# Side-chain swaps in a nanobody modeled against a Bacillaceae ferredoxin

The target is a ferredoxin from Bacillaceae.

Target sequence: MVYQIHIGGEIFSCGESVDLLKAARSHQVKIPYGCANGGCGMCKVKIQKGEYKIGLCSKGALSDEERQQGYVLACKTYPLSHLIGDLVE

Starting nanobody, numbered sequentially along the chain: QLQLVESGGGLVQAGGSLRLSCTASGSAYLMGWFRQGPGKEREFVASIYVRSGSTYYADSVKGRFTISRDNAKNTLYLQMNSLKSEDTAVYYCAAFSRTSSGKVEHHWGKGTRVTVSS

Modelled complex:
């Protein structure tokens, strides 16, 4: 399935097997990133609506409390539905 | 429109220290340091969220480098200790701002060269 992703003022398509950061980059949507491997925290977003799967992230980059509150790292997040979210801060 | 001016690079012996500075002309929500070594791609070094102060580091620099910010001076710092020849690179200050529509703009300084001799 391919879903529509709304993050901040950007809209892009993302397949369910592609992480949000890779999909954003392929659509010229700028999400900050550093290492792109779950350790750097620069690609953090908050998902407000929708379902998603999260890959492995260090707790320093994404705490358990943040995960429970809908924070994700775009480089380790895969959509299971259309998503609505925003950049942190 | 946001301007970033780096300083503090130079030649230093392995095991030595340097402090990089980057003064910003405007506001950003996320700032960081990246570097590009000879013949290599640009890589992440460290970042800081301006409001929360949360910091993140590449594994290769953890314990040796410290990112910080002086909010009053709108200045980003990178304290580099225990320098290795592998740290030789042009170091770039980066800032990430948001437009009124919520999109992200990336801003880069021109870089400051750090050379670590053995």
């Amino acid at each position: 399935m391919v879903y529509q992703i709304h993050i901040g003022g950007e809209i892009f398509s993302c397949g369910e097997s592609v992480d949000l950061l890779k999909a954003a980059r392929s659509h010229q949507v700028k999400i900050p990133y550093g290492c792109a491997n779950g350790g750097c925290g620069m690609c953090k977003v908050k998902i407000q609506k929708g379902e998603y799967k999260i890959g492995l992230c260090s707790k320093g980059a994404l705490s358990d409390e943040e995960r429970q509150q809908g924070y994700v790292l775009a480089c380790k997040t895969y959509p299971l539905s259309h998503l609505i979210g925003d950049l942190v801060e | 429109q946001l301007q970033l001016v780096e300083s503090g690079g130079g030649l230093v012996q392995a095991g030595g220290s340097l402090r990089l500075s980057c003064t910003a002309s405007g506001s950003a929500y996320l700032m960081g340091w990246f570097r590009q070594g000879p013949g290599k791609e640009r890589e992440f070094v460290a970042s800081i969220y301006v409001r929360s102060g949360s910091t993140y580091y590449a594994d290769s620099v953890k314990g040796r480098f410290t990112i910080s910010r002086d909010n009053a001076k709108n200045t980003l710092y990178l304290q580099m200790n225990s320098l290795k020849s592998e740290d030789t690179a042009v170091y770039y200050c980066a800032a990430f701002s948001r437009t009124s529509s919520g999109k992200v703009e990336h801003h880069w300084g021109k870089g400051t060269r750090v050379t670590v001799s053995s």

Every structure and effect reported here is a computed prediction, not a measurement.

## 1. S47D

Consider S47D, which is predicted to worsen binding severely. Binder S47, on the strand leading into CDR2, lies against target M42. With aspartate there, the mutant cannot be placed reliably on the target. A likely reason is that a carboxylate pressed against methionine gives up its surrounding water and gains no charged partner. The starting sequence remains the working design.

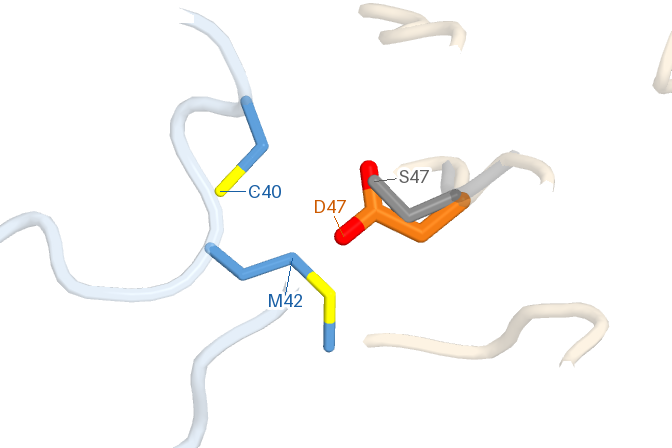
S47D laid onto the earlier design's pose, with the old side chain in gray, the new one in orange and target C40 and M42 in blue. In every panel, a dashed line is a polar contact in that particular model; the text counts only contacts that most of the models share.

## 2. S47K and V104Y

Were the binder to take on S47K and V104Y, the predicted result would be a large loss of binding. In the working design, S47 touches target M42, and V104 in CDR3 rests against target P32 and L87. The mutant has no dependable binding geometry. Lysine brings length and charge to a nonpolar contact, and tyrosine may be too bulky for the space valine fills. Either could be responsible, and neither is kept.

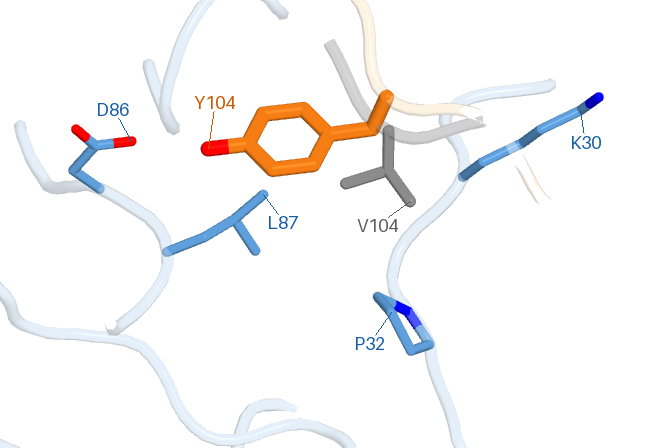
V104Y laid onto the earlier design's pose, near target K30, P32, D86 and L87.

## 3. Y56V and R98T

Summary for Y56V with R98T: a large predicted setback. Binder Y56, just past CDR2, contacts target C40, G41 and A61 and hydrogen-bonds to target K44. Binder R98, in CDR3, forms a salt bridge with target D86 and leans on target L87.

The mutant's placement is uncertain, but valine has neither the ring nor the hydroxyl of tyrosine, and threonine has neither the reach nor the charge of arginine. The pair probably weakens two attachment points at once and is dropped.

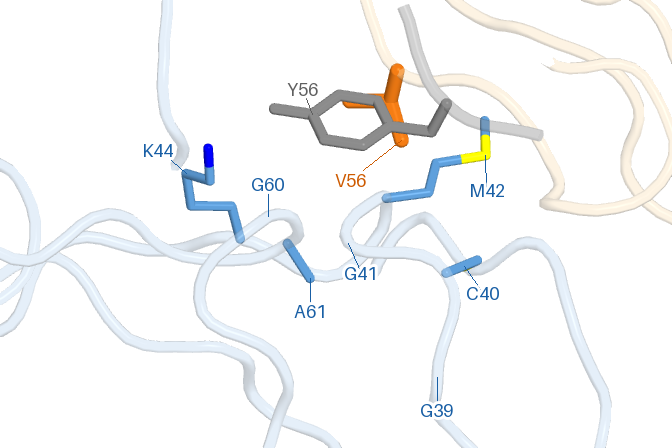
Y56V beside target C40, G41, K44 and A61.

## 4. Y56K

What is modeled in this case is Y56K alone, and it appears to impair binding severely. No convincing complex emerges. Lysine offers no flat ring to lay over target C40, G41 and A61, and it would put a positive charge near target K44, the former hydrogen-bond partner. This result and the valine mutant both fit a need for tyrosine's shape or hydroxyl, and Y56 stays.

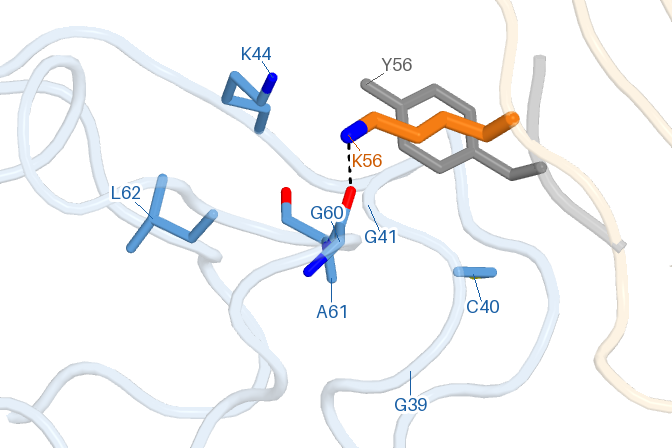
Y56K with target C40, G41, K44, G60 and A61.

## 5. Y49F

Consider Y49F, which tends to improve binding in the predictions. Binder Y49, in CDR2, hydrogen-bonds to the backbone of target G41 and M42 and touches target G41, V88 and E89. Phenylalanine gives up the hydrogen bonds but lies against all of these residues. Elsewhere, binder V104 gains a contact with target K30.

A buried hydroxyl helps only when its bonds repay the cost of leaving water, and here they may not. Y49F enters the working design.

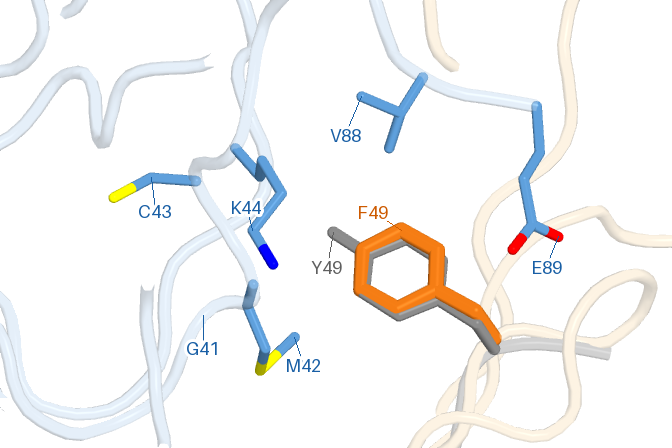
Y49F among target G41, M42, V88 and E89.

## 6. F96Q and H106E

Were the binder to take on F96Q and H106E, a large loss of binding would be expected. Both positions belong to CDR3, where F96 covers target P32 and M42 and H106 meets target K30. The mutant finds no well-defined position on the target.

Replacing an aromatic ring with a polar amide plausibly spoils the hydrophobic contact with proline and methionine, although this mutant does not separate the two swaps. The working design is unchanged.

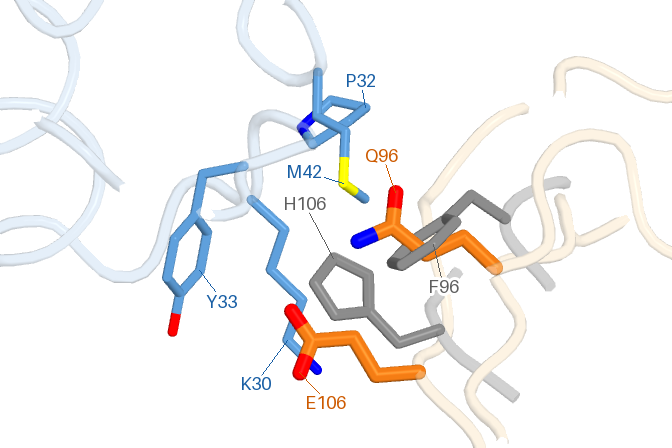
F96Q and H106E near target K30, P32, Y33 and M42.

## 7. F96W and H106L

Summary for F96W with H106L: a predicted improvement. Each position keeps its partners, with W96 against target P32 and M42 and L106 against target K30. The backbones of binder G102 and V104 gain hydrogen bonds to target G9 and E10, respectively. Binder F44 shifts from target C40 to C35, while binder F34 loses target M42 and binder F49 loses target V88.

The broader tryptophan ring may cover the hydrophobic patch more fully, but the gain cannot be assigned to one swap. Both are carried forward.

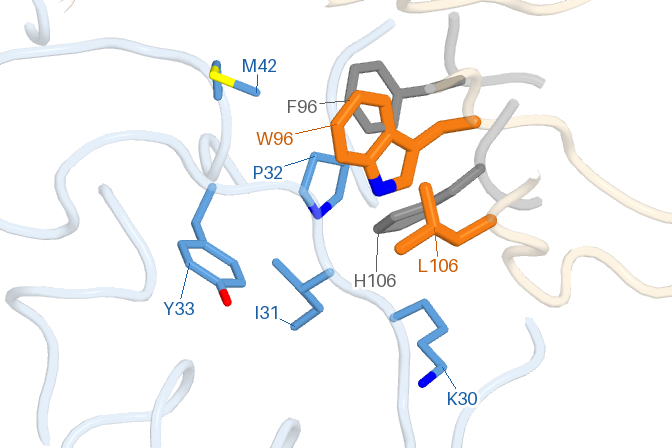
F96W and H106L beside target K30, P32, Y33 and M42.

## 8. G102Y

The swap modeled here is G102Y, and it appears to impair binding greatly. Binder G102, in the middle of CDR3, shares a main-chain hydrogen bond with target G9. The mutant yields no trustworthy complex. Glycine allows close approaches and backbone angles that other residues resist, so tyrosine may crowd the target or distort the loop. G102 is retained.

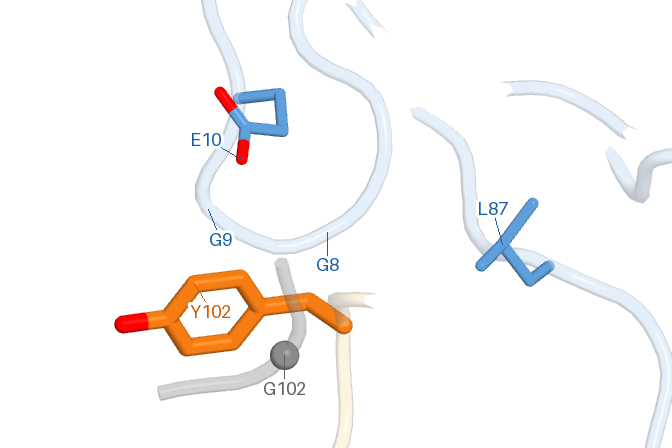
G102Y next to target G8, G9, E10 and L87.

## 9. Y29F and W96F

Consider Y29F with W96F, a pair predicted to worsen binding. In CDR1, binder F29 keeps the tyrosine's contact with target E89 and adds target P32. Binder F96 touches target P32 and M42, as tryptophan does.

Several shifts seen in mutant 7 reverse. Binder F34, F44 and F49 recover their earlier contacts, while G102 and K103 let go of target G9. This hints that the ring at position 96 influences how the binder sits, though Y29F may contribute. The working design keeps Y29 and W96.

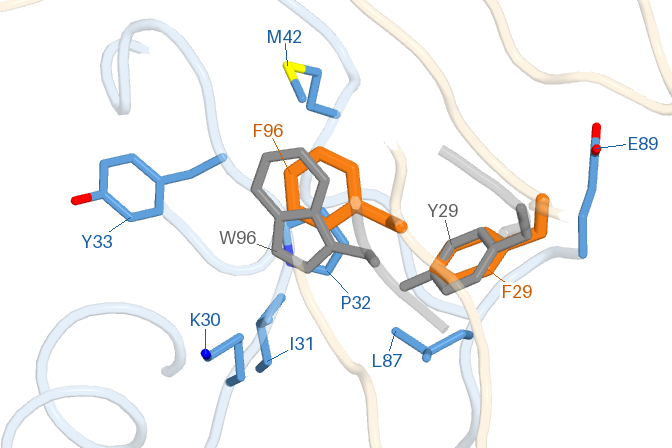
Y29F and W96F with target P32, M42, L87 and E89.

## 10. S47M and V104Y

Were the binder to adopt S47M and V104Y, the computed result would be a large loss of binding. Binder S47 adjoins target M42, while V104 now touches target K30 and L87 and bonds through its backbone to target E10. How the mutant would dock is unresolved.

Methionine is uncharged, so charge at position 47 cannot explain this loss. Crowding would fit every replacement tried there, but V104Y is shared with mutant 2 and could account for both results. Neither swap is kept.

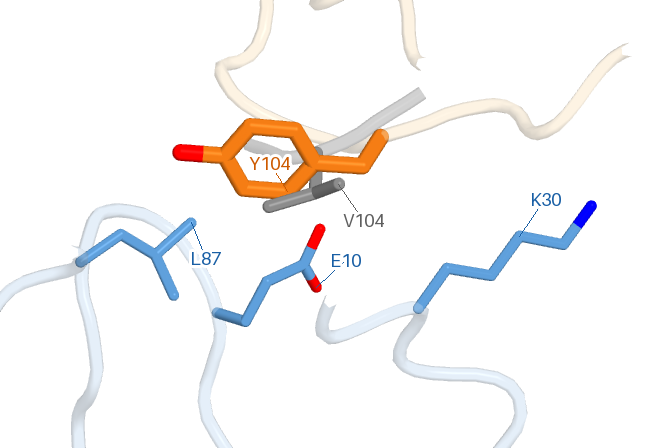
V104Y near target E10, K30 and L87.

## 11. L30I and F49S

Summary for L30I with F49S: a major setback in predicted binding. Binder L30, in CDR1, nestles against target P32 and M42, and F49 meets target G41, M42 and E89. The mutant cannot be positioned with confidence.

Serine removes the ring and probably leaves a gap, while isoleucine branches closer to the backbone than leucine and may fit less well. Both swaps alter the surroundings of target M42, and both are discarded.

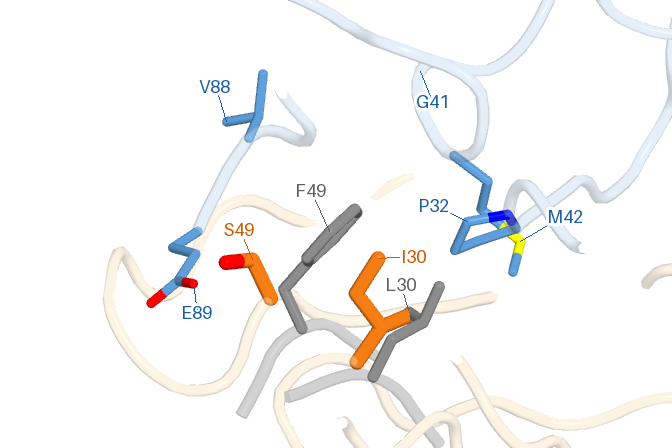
L30I and F49S around target P32, G41, M42, V88 and E89.

## 12. F49Y

What is modeled in this case is the reversal F49Y, and it appears to impair binding sharply. Binder Y49 regains its hydrogen bonds to the backbone of target G41 and M42 and touches target V88, but loses phenylalanine's close fit against G41, M42 and E89. Binder G102 and K103 also part from target G9, although binder F34 gains target G34 and M42.

Mutants 5 and 12 isolate the same hydroxyl in opposite directions, and both favor its absence. Nonpolar fit seems to be worth more here than the hydrogen bonds, and F49 stays.

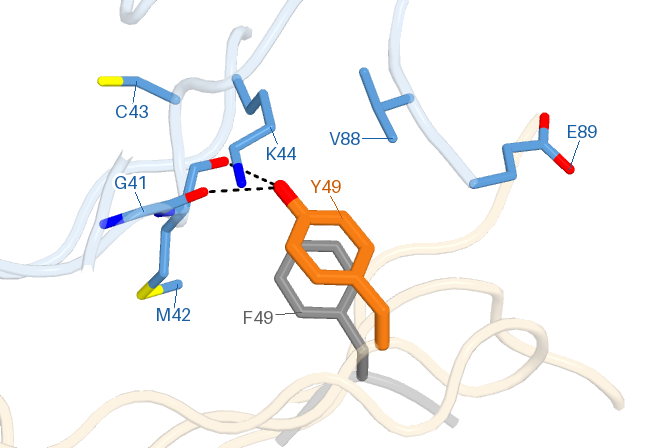
F49Y among target G41, M42, V88 and E89.

## 13. Y29F and K103R

Consider Y29F with K103R, which tends to leave predicted binding about where it is. Binder F29 again adds target P32 to its contact with E89. In CDR3, K103 touches target G9 and E10, whereas arginine keeps only E10 and forms a salt bridge with it. The backbone hydrogen bonds of binder G102 and V104 disappear, as does the contact between binder R98 and target L87.

Gains and losses may cancel, and the pair is not adopted. Because Y29F is tolerated here, W96F becomes the likelier cause of the loss in mutant 9.

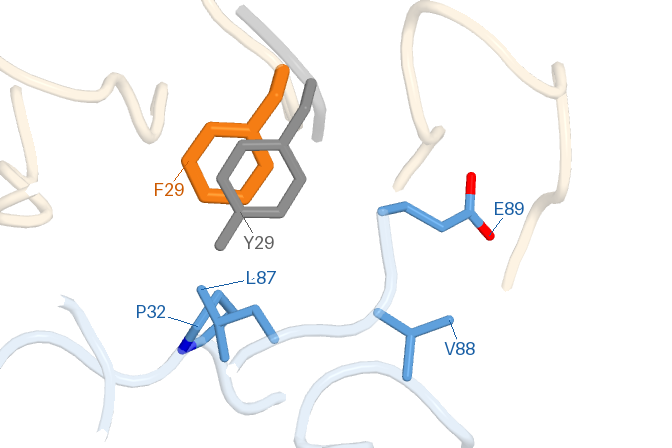
Y29F beside target P32, L87, V88 and E89.

## 14. Y29I and V104N

Were the binder to take on Y29I and V104N, predicted binding would fall steeply. The mutant has no reliable bound arrangement. Isoleucine removes the ring that rests on target E89. Asparagine puts a polar amide where valine meets target K30 and L87, which probably suits the leucine poorly. The share of each swap is unknown, and the working design keeps Y29 and V104.

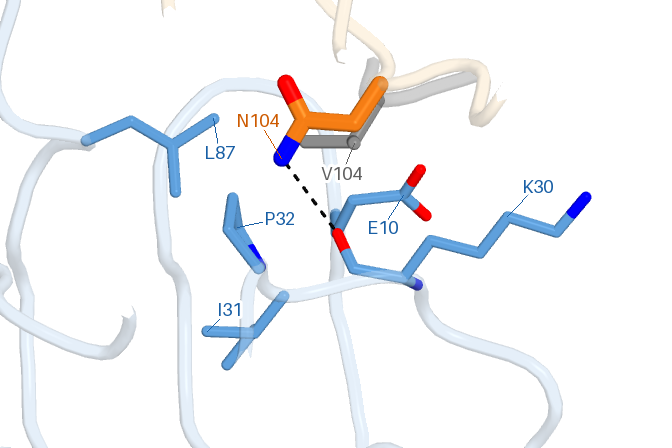
V104N with target E10, K30, P32 and L87.

## 15. S52R and L106E

Summary for S52R with L106E: an improvement in modeled binding. Binder S52, in CDR2, has no consistent partner in the working design, whereas arginine reaches target V88 and E89. Binder E106 lies against target K30, as leucine does. Binder F34 gains target G34 and M42, F44 returns from target C35 to C40, and G102 and K103 lose target G9.

Each new side chain sits by an opposite charge, so electrostatic attraction may help, although neither forms a salt bridge. The credit belongs to the pair, and both swaps join the working design. The tolerance for E106 also points to F96Q as the likelier problem in mutant 6.

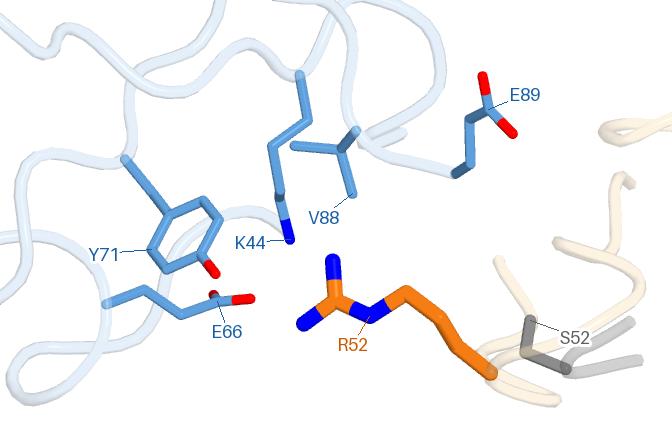
S52R near target K44, E66, Y71, V88 and E89.

## 16. A28G and K103R

The pair modeled here is A28G with K103R, and it appears to leave binding essentially unaffected. Binder position 28, in CDR1, makes no lasting contact as either alanine or glycine. Binder R103 keeps lysine's contact with target E10 and adds a salt bridge. As in mutant 13, the bridge comes with no net benefit, perhaps because water competes for both charges. Neither swap is carried forward.

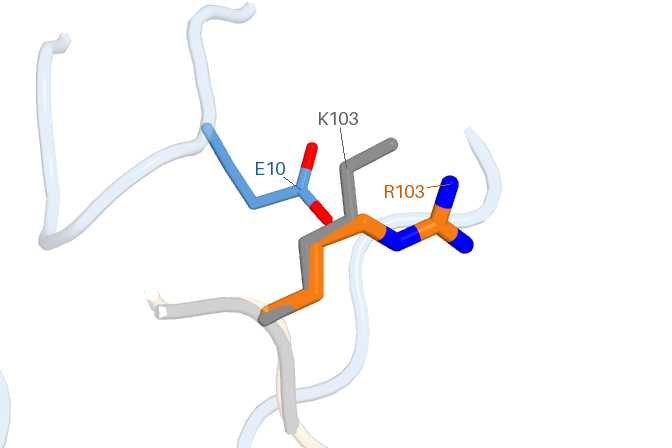
K103R beside target E10.

## The final design and what the predictions favor

The best design overall is mutant 15, which differs from the start by Y49F, S52R, F96W and H106E. It is predicted to bind far better than the starting nanobody, and its interface is modeled with confidence.

Final sequence: QLQLVESGGGLVQAGGSLRLSCTASGSAYLMGWFRQGPGKEREFVASIFVRRGSTYYADSVKGRFTISRDNAKNTLYLQMNSLKSEDTAVYYCAAWSRTSSGKVEEHWGKGTRVTVSS

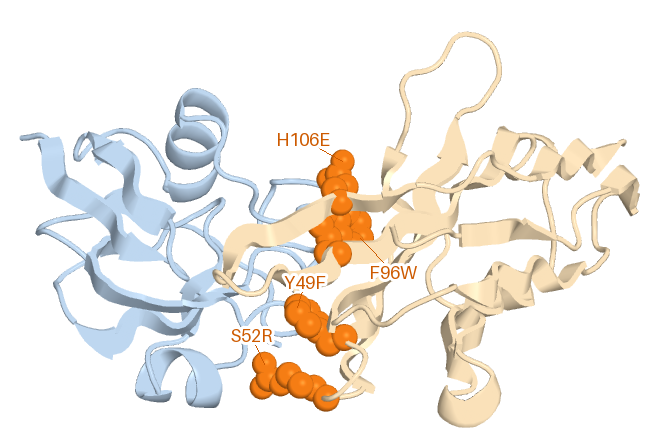
The final complex, with the target in pale blue, the binder in pale orange and the side chains that differ from the start as orange spheres.

The predictions favor a largely hydrophobic surface around target P32 and M42. Binder L30 and W96 touch both residues, and F34, F44, S47 and F49 also gather around the methionine. The clearest preference is for phenylalanine over tyrosine at position 49. Tryptophan at 96 also appears favored, though only paired swaps support it. Position 47 does best with its small, neutral serine, and position 104 with a compact, nonpolar valine against target L87.

Around this core, the predictions favor tyrosine at binder position 56, facing target K44, and glycine at 102. They are also consistent with complementary charges: binder R98 bridging to target D86 and E89, R52 near target E89, and E106 near target K30. Position 103 seems to accept lysine or arginine, and position 29 tyrosine or phenylalanine.

The changes to avoid, as modeled, are a hydroxyl at 49, aspartate at 47, lysine at 56 and a bulky residue at 102. Paired swaps also caution against long side chains at 47, large or polar ones at 104, and loss of the aromatic ring at 29, 49, 56 or 96.